# Mutating a helical minibinder against a Gadus C-type lectin domain

Target, a C-type lectin domain-containing protein from Gadus: MELDSQAMFLRSVLLCGLHALALAGPPTEPSTDSYVKLERGSCPLYWYSYGTDCYRYVASPRVWAEAELSCRNWNANLVSIHHPDEMSFITSLIENFDSSKPNHWIGFSDLHNEGWWMWSDGSMIEFVDWNENQPDNQLGGEHCAHITFDGKPAGWEDVSCTKVSSFVCKARVNCH

Starting design, a 64-residue minibinder: QPVDLALSEFFTRIILRHADRAERTGKVDPDFLGRVRAAAAKNRRDGNLELAELLETRARELAQ

Structure prediction before any mutation:
Amino acid sequence: MELDSQAMFLRSVLLCGLHALALAGPPTEPSTDSYVKLERGSCPLYWYSYGTDCYRYVASPRVWAEAELSCRNWNANLVSIHHPDEMSFITSLIENFDSSKPNHWIGFSDLHNEGWWMWSDGSMIEFVDWNENQPDNQLGGEHCAHITFDGKPAGWEDVSCTKVSSFVCKARVNCH
Amino acid sequence: QPVDLALSEFFTRIILRHADRAERTGKVDPDFLGRVRAAAAKNRRDGNLELAELLETRARELAQ
Repeated sequence: MELDSQAMFLRSVLLCGLHALALAGPPTEPSTDSYVKLERGSCPLYWYSYGTDCYRYVASPRVWAEAELSCRNWNANLVSIHHPDEMSFITSLIENFDSSKPNHWIGFSDLHNEGWWMWSDGSMIEFVDWNENQPDNQLGGEHCAHITFDGKPAGWEDVSCTKVSSFVCKARVNCH
Repeated sequence: QPVDLALSEFFTRIILRHADRAERTGKVDPDFLGRVRAAAAKNRRDGNLELAELLETRARELAQ
């Protein structure tokens, strides 16, 4: 109990002061004029606006379930994606925070019902951006989706929910 | 696992919300009904009997 609180606090302090952050230097600007400026608008501190919603980049890698619960602690969910323009915004957000563009969790999962994908925020499926031949459940246990940049353009793949990954949270403005 | 149960409860409530929407809009189709039943079966296999009963009841209502 007391040790858990101190461990969480120390991990947060260590993450803020990570040697890798000090060694990384300033973020590299994209080599083209395709850079998209992130705006906070009416969103809380550390959240960026797109449409009527707010998005937060989370660098700390977690398994899918822990990533979803982390977003829920902020009254948010792992990001749902409903339009190609929203997908473009999310990939730009990732690039602004980490130019190496590692894979990132999104809120799409079939953990509850194999083969039947659902957004963790309960929104309707209006858009999918699966990479070619995905989802394939290749090893029989791939029930979570992440954005990958290995395909060009970026798209989605199903992977084991036990992989660790950075993630993006989405909060709806004026939601209960 | 506690995280697994919490997620099962959460997804079950989302399914129930979608069922309410499908009923209101007249869009209950065989695929959706089968999906509700499969989620109930999974919860029953996992020992989440209350969640399974909720979904089974909802499926019966949707099938009317």

The site combines a helical face of the target (W64, A65, L69, R72) with a loop region running from H112 to M124. Binder helix 1 lies across both, while helix 2 meets the target at H112, N113 and W116.

Every structure and effect described here is predicted, and none is measured. Each mutant is built on the baseline, the best design so far, and compared with it. Mutations always refer to the binder.

## 1. D31K/A39V

In helix 2, D31 only grazes target W116, and A39 grazes target H112 and N113. The mutant's predicted affinity seems about the same as the baseline's, so neither mutation is kept.

V39 packs against all three target residues, while K31 makes no lasting contact. Extra contact does not necessarily make a better design.

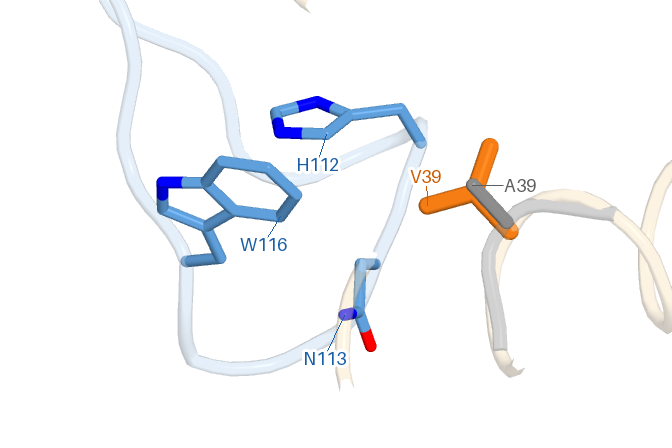
A39V near target H112, N113 and W116, with the old binder laid onto the new pose; close-ups show the old side chain in gray, the new in orange and target residues in blue. Only one of the repeated predictions is pictured each time, with dashes for its possible hydrogen bonds; the text goes by what most predictions agree on, which may be fewer bonds.

## 2. L7I

L7, in helix 1, rests on target W64 and A65. If the binder takes on L7I, its engagement is predicted to be enhanced, and this mutant becomes the baseline.

I7 keeps both contacts and adds target E68. Isoleucine is the same size as leucine but branches nearer the backbone, a shape that probably fits this patch more closely.

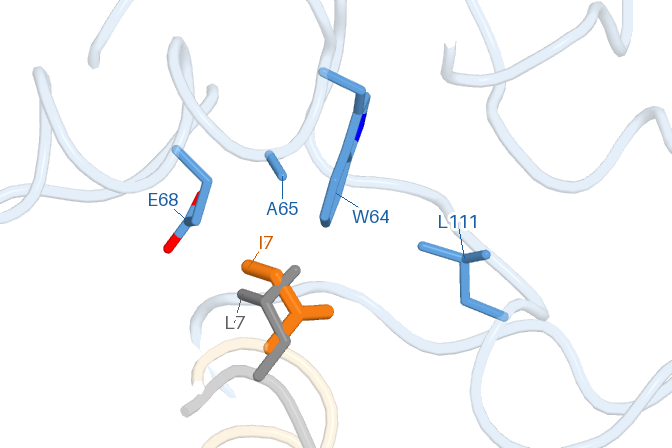
L7I with target W64, A65, E68 and L111.

## 3. F11L/F32S

F11, in helix 1, sits among target W64, S109, H112, M118 and S120, while F32 in helix 2 lies against target W116. With both mutations in place, the modelled binding is far worse, and the baseline stands.

L11 touches only target L111, H112 and M118, and S32 has no stable partner. Binder I15 gains target H112, but I7 loses W64. Removing two aromatic rings plausibly leaves the interface underfilled, though their effects cannot be separated.

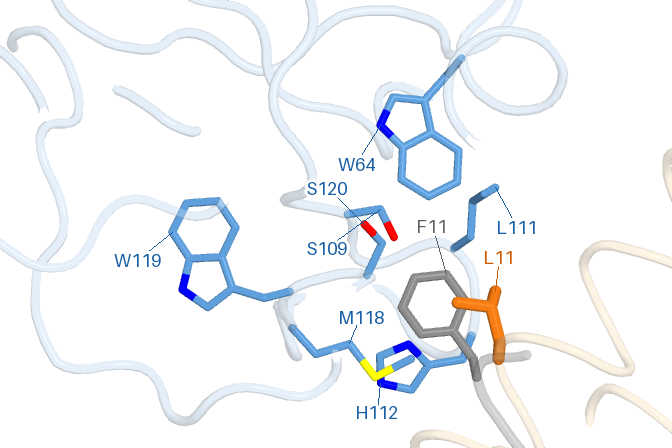
F11L among target residues including W64, L111, H112 and M118.

## 4. H18Q

H18, in helix 1, forms a hydrogen bond to the backbone of target G122. Making H18Q would, by prediction, compromise binding, so it is dropped.

Q18 merely brushes target M118 and G122. Glutamine can donate hydrogen bonds, but apparently does not settle where it can use this one.

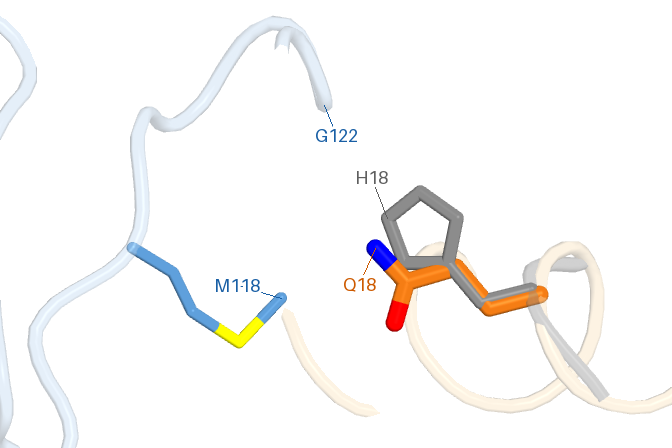
H18Q near target M118 and G122, with the old binder laid onto the new pose.

## 5. F10W/R35I

F10, in helix 1, packs against target L69 and R72, and R35 in helix 2 against target W116. The prediction is a large reduction in binding, and the baseline is unchanged.

The mutant cannot be placed reliably on the target, so contacts offer no explanation. Tryptophan may be too bulky at 10, or isoleucine too short at 35.

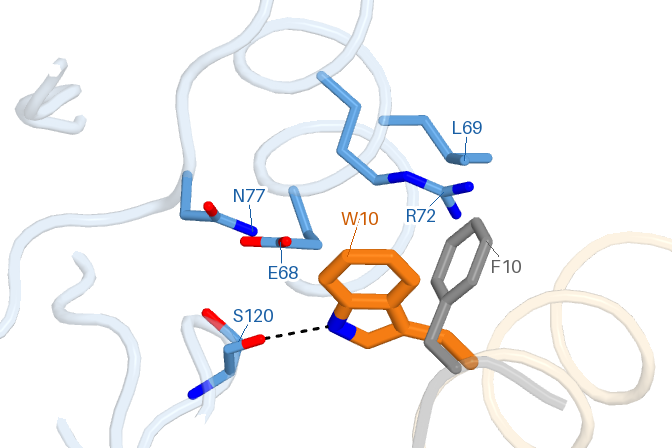
F10W with target E68, L69, R72, N77 and S120.

## 6. R35L/A38K/K42Y

All three positions lie in helix 2. R35 rests on target W116, A38 grazes target N113, and K42 hydrogen-bonds to the backbone of target L111. Computed affinity appears far lower than the baseline's, and the mutant is set aside.

Again the binding mode is uncertain. This mutant and the previous one both put a branched hydrophobic residue at 35, which casts suspicion on that choice without isolating it.

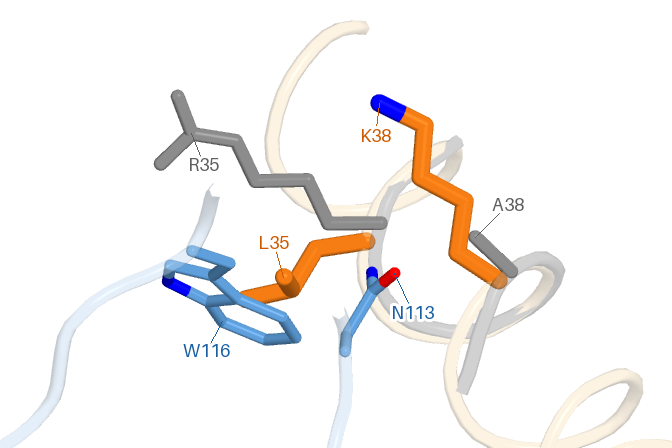
R35L and A38K near target N113 and W116, with the mutant laid onto the earlier design's pose.

## 7. K27E/R35K

K27 sits in a loop with no lasting target contact, and R35 lies against target W116. With this pair, engagement is expected to be enhanced, and both mutations join the baseline.

K35 keeps W116 and makes a backbone hydrogen bond to target N113, as R35 does in the starting design. Binder R21 picks up target M124, while H18 loses its bond to target G122. Lysine preserves a long, positive side chain, well suited to lying against a tryptophan. E27 stays off the interface, but an indirect contribution remains possible.

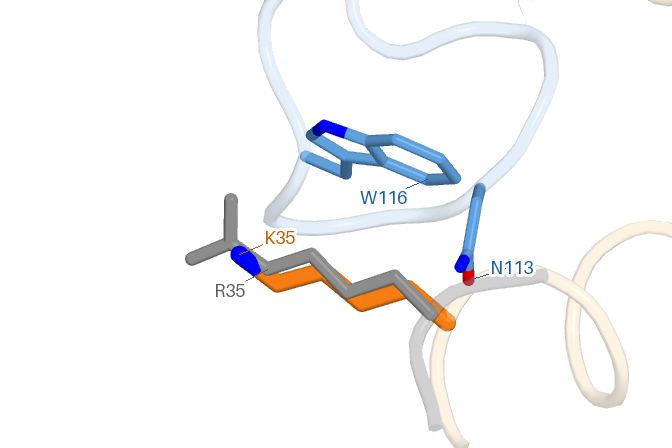
R35K with target N113 and W116.

## 8. F10L/H18R/T25R

Along helix 1, F10 now touches target R72, H18 only skims target M118, G122 and M124, and T25 has no stable contact. With these mutations in place, the binder is predicted to bind better, and all three are carried forward.

L10 packs against target E68, R72 and S120. R18 lies on target M118 and hydrogen-bonds to the backbone of G122 and S123, while R25 remains free. Binder A6 and I7 gain target L69, and R21 loses M124. Leucine may let the helix seat more closely while arginine fastens it to the loop, but this mutant cannot apportion the credit.

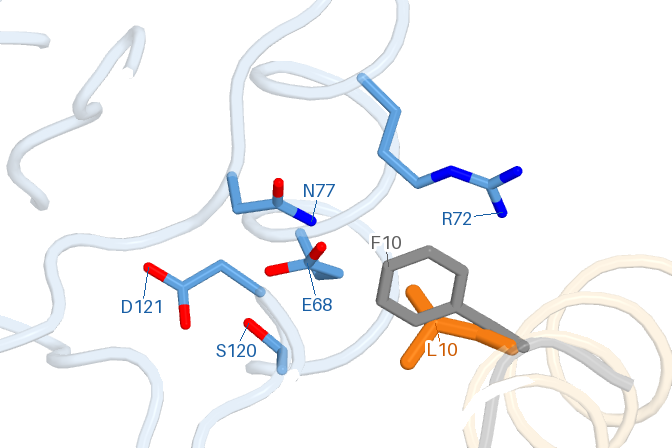
F10L with target residues including E68, R72 and S120.

## 9. A6P/N48R/T57R

A6, early in helix 1, touches target L69. N48 in a loop and T57 in helix 3 have no lasting partners. These mutations would probably leave modelled binding about where it is, and none is retained.

P6 keeps L69, and neither new arginine engages the target. Binder R13 comes close to target R72, a potentially repulsive pairing. Proline is perhaps tolerated because the first turn of a helix does not need its backbone NH groups for helical hydrogen bonds.

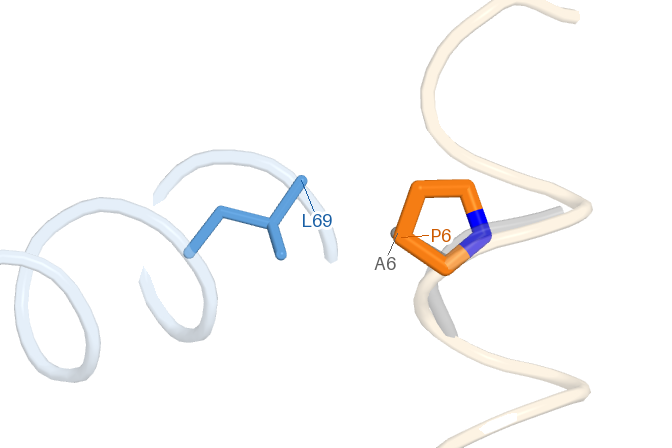
A6P beside target L69.

## 10. L5P/A6P

L5, in helix 1, makes no stable target contact, while A6 touches target L69. The prediction is essentially no change in binding, so the baseline stays.

P5 is unengaged and P6 holds L69. Binder V3 trades target A65 and L69 for L111, suggesting that the helix tip can rest in more than one place.

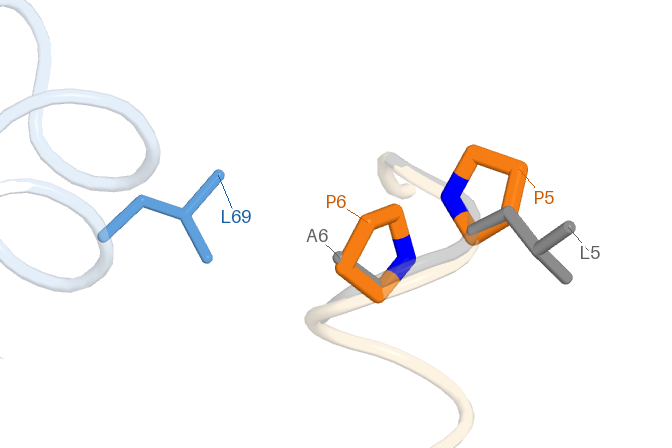
A6P and L5P with target L69.

## 11. L10F/R18K/A39I

L10 contacts target E68, R72 and S120. R18 packs on target M118 and bonds to G122 and S123, and A39 grazes target H112 and N113. The mutant's predicted affinity is far below the baseline's, and it is discarded.

F10 touches target L69 and R72, K18 keeps only the G122 bond, and I39 presses against H112 and N113. Elsewhere, binder A6 loses target L69, F32 loses W116, and K35 loses its bond to N113. Losses on both helices suggest a shift of the whole binder, which cannot be pinned on one mutation.

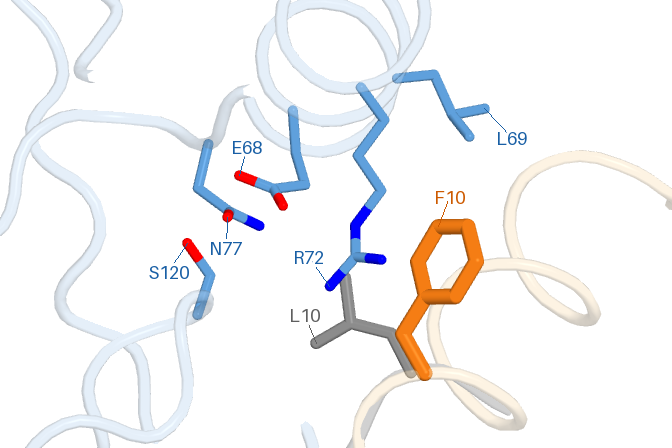
L10F with target residues including E68, L69, R72 and S120.

## 12. R18H

This reversion replaces the arginine that covers target M118 and bonds to the backbone of G122 and S123. If the binder takes it on, engagement is expected to be impaired, so R18 stays.

H18 retains M118 but neither hydrogen bond. Binder L10 loses target S120, while I15 gains H112 and R21 gains M124. As a single mutation, this shows that arginine itself matters, probably because its reach and multiple donors serve two backbone carbonyls at once.

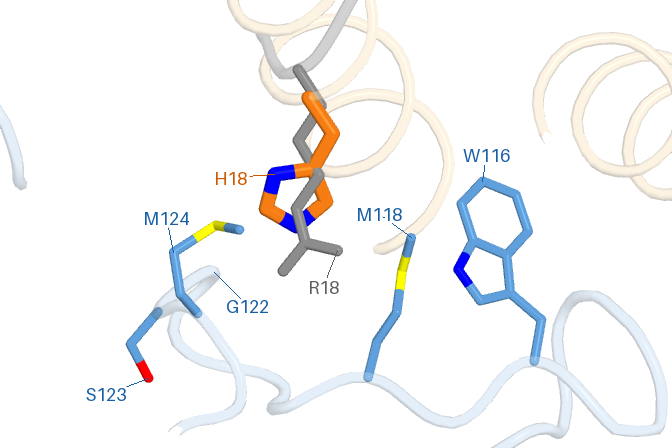
R18H with target W116, M118, G122, S123 and M124.

## 13. N48R

N48 lies in a binder loop without lasting target contact. With N48R alone, modelled binding is about the same, and the mutation is not adopted.

R48 finds no partner either, consistent with a position outside the interface.

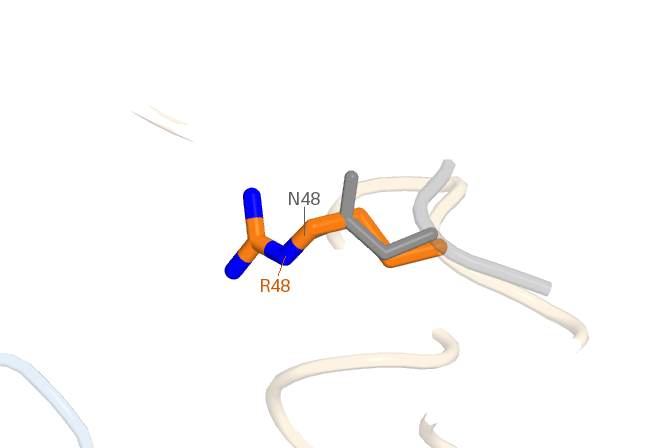
N48R, with no target residue near enough to be drawn.

## 14. A6G/F11M/R18M

A6 touches target L69, F11 nestles among target W64, S109, H112 and M118, and R18 bonds to target G122 and S123. Together these mutations would severely compromise predicted binding, and the baseline holds.

No dependable pose emerges, so any reason is conjecture. Glycine tends to loosen helices, and methionine offers neither a ring at 11 nor side-chain hydrogen-bond donors at 18.

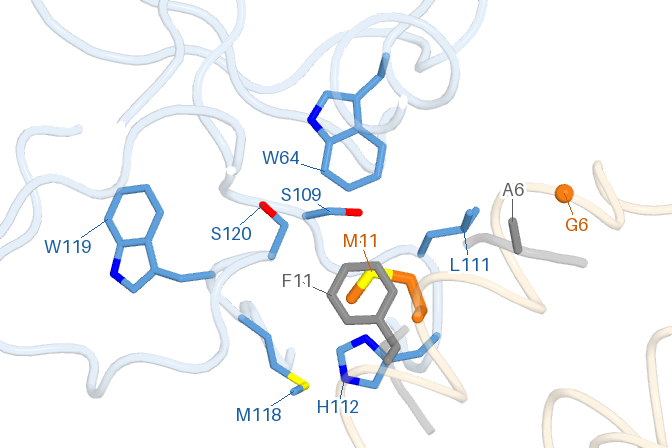
F11M and A6G with target residues including W64, S109, H112 and M118.

## 15. F11I/F32V

F11 occupies the pocket formed by target W64, S109, H112 and M118, and F32 lies on target W116. The prediction is sharply reduced binding, so both phenylalanines stay.

There is no trustworthy pose to inspect. As with F11L/F32S, both rings are removed together. Smaller hydrophobic residues evidently cannot replace the pair, though either position could account for the loss.

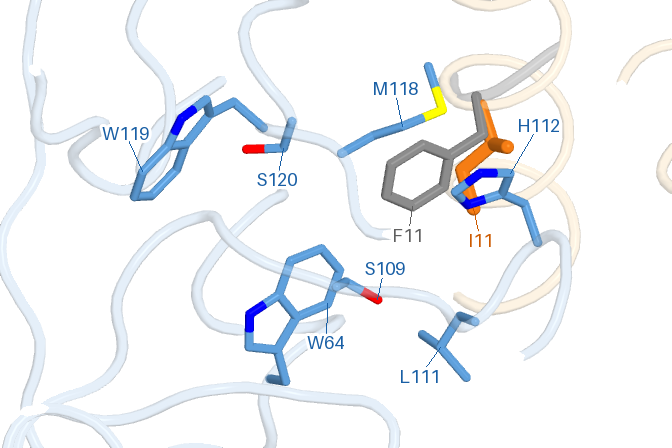
F11I near target W64, S109, H112 and M118, with the mutant laid onto the earlier design's pose.

## 16. I7V/K42H

I7 spans target W64, A65, E68 and L69, while K42 now only grazes target L111 and H112. Computed affinity seems lower than the baseline's, and neither mutation is kept.

V7 reaches only W64 and A65. H42 packs against H112 and bonds to the backbone of L111, and binder V3 gains target E66. Valine's missing carbon is a plausible cause, although K42H cannot be cleared.

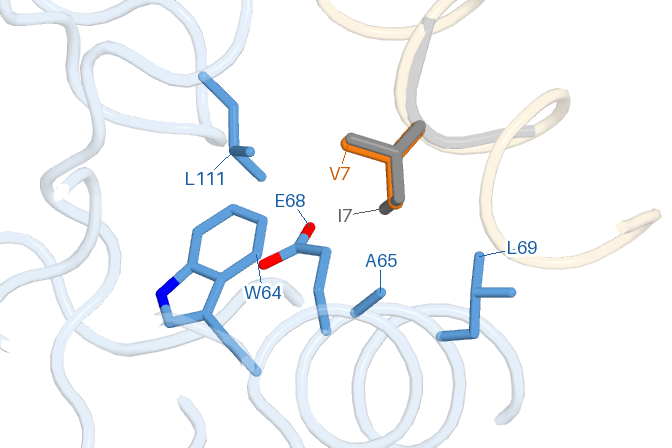
I7V with target W64, A65, E68, L69 and L111.

## 17. L5P

L5 has no lasting contact with the target. If the binder takes on L5P alone, engagement is expected to be preserved at about the same level, and the baseline remains.

P5 stays unengaged, and binder V3 again leaves target A65 and L69 for L111. L5P is therefore enough to produce the shift seen with L5P/A6P.

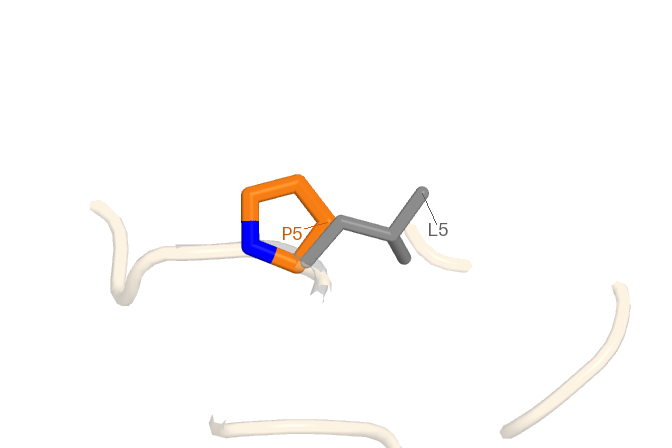
L5P, with no target residue within drawing range.

## 18. F11Y

F11 packs against target W64, S109, H112 and M118. With F11Y in place, the binder is predicted to bind worse, so phenylalanine is retained.

Y11 keeps W64, H112 and M118 and hydrogen-bonds to S109. Binder L10 loses target R72, however, and R13 approaches that like charge. The hydroxyl may nudge the helix out of position, or cost more to bury than its new bond repays.

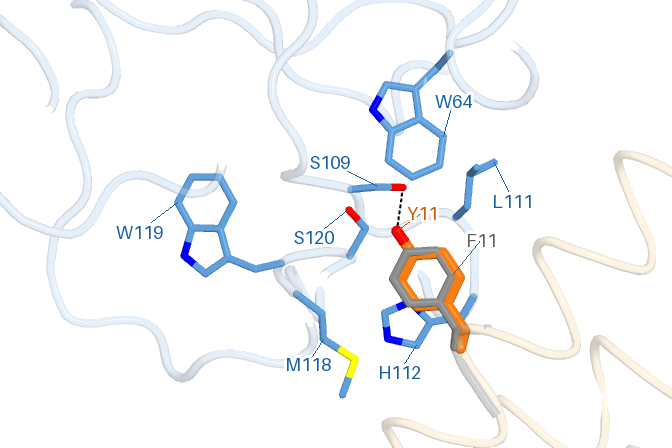
F11Y among target residues including W64, S109, H112 and M118.

## The final design and what the target favors

The best design is mutant 8, which carries L7I/F10L/H18R/T25R/K27E/R35K. Its modelled interface is confident, and its predicted binding is far better than the starting design's.

Final sequence: QPVDLAISELFTRIILRRADRAERRGEVDPDFLGKVRAAAAKNRRDGNLELAELLETRARELAQ

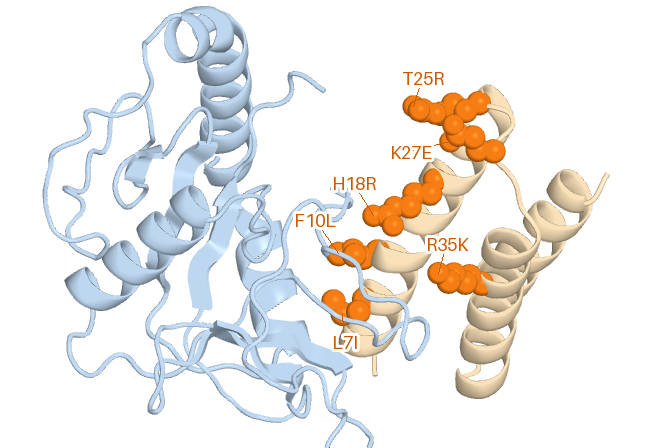
The final complex, with the target in pale blue, the binder in pale orange and side chains that differ from the start as orange spheres.

The predictions favor a closely fitted hydrophobic face on helix 1. They prefer isoleucine at 7 against target W64, A65, E68 and L69, and phenylalanine at 11 among W64, S109, H112 and M118. Leucine at 10, against target E68, R72 and S120, also appears suitable, though it is never tested alone. Binder I14 and I15, never mutated, extend this face over target M118.

At 18, the predictions favor arginine, which reaches the backbone of target G122 and S123. On helix 2, the best design meets target W116 with phenylalanine at 32 and lysine at 35, although the evidence for both comes from combined mutations.

The changes to avoid are tyrosine at 11, histidine or glutamine at 18, and shrinking F11 and F32 together. Valine at 7, aromatics at 10 and branched hydrophobic residues at 35 are also suspect. Positions 5 and 48 tolerate the substitutions tried, but show no predicted gain from them.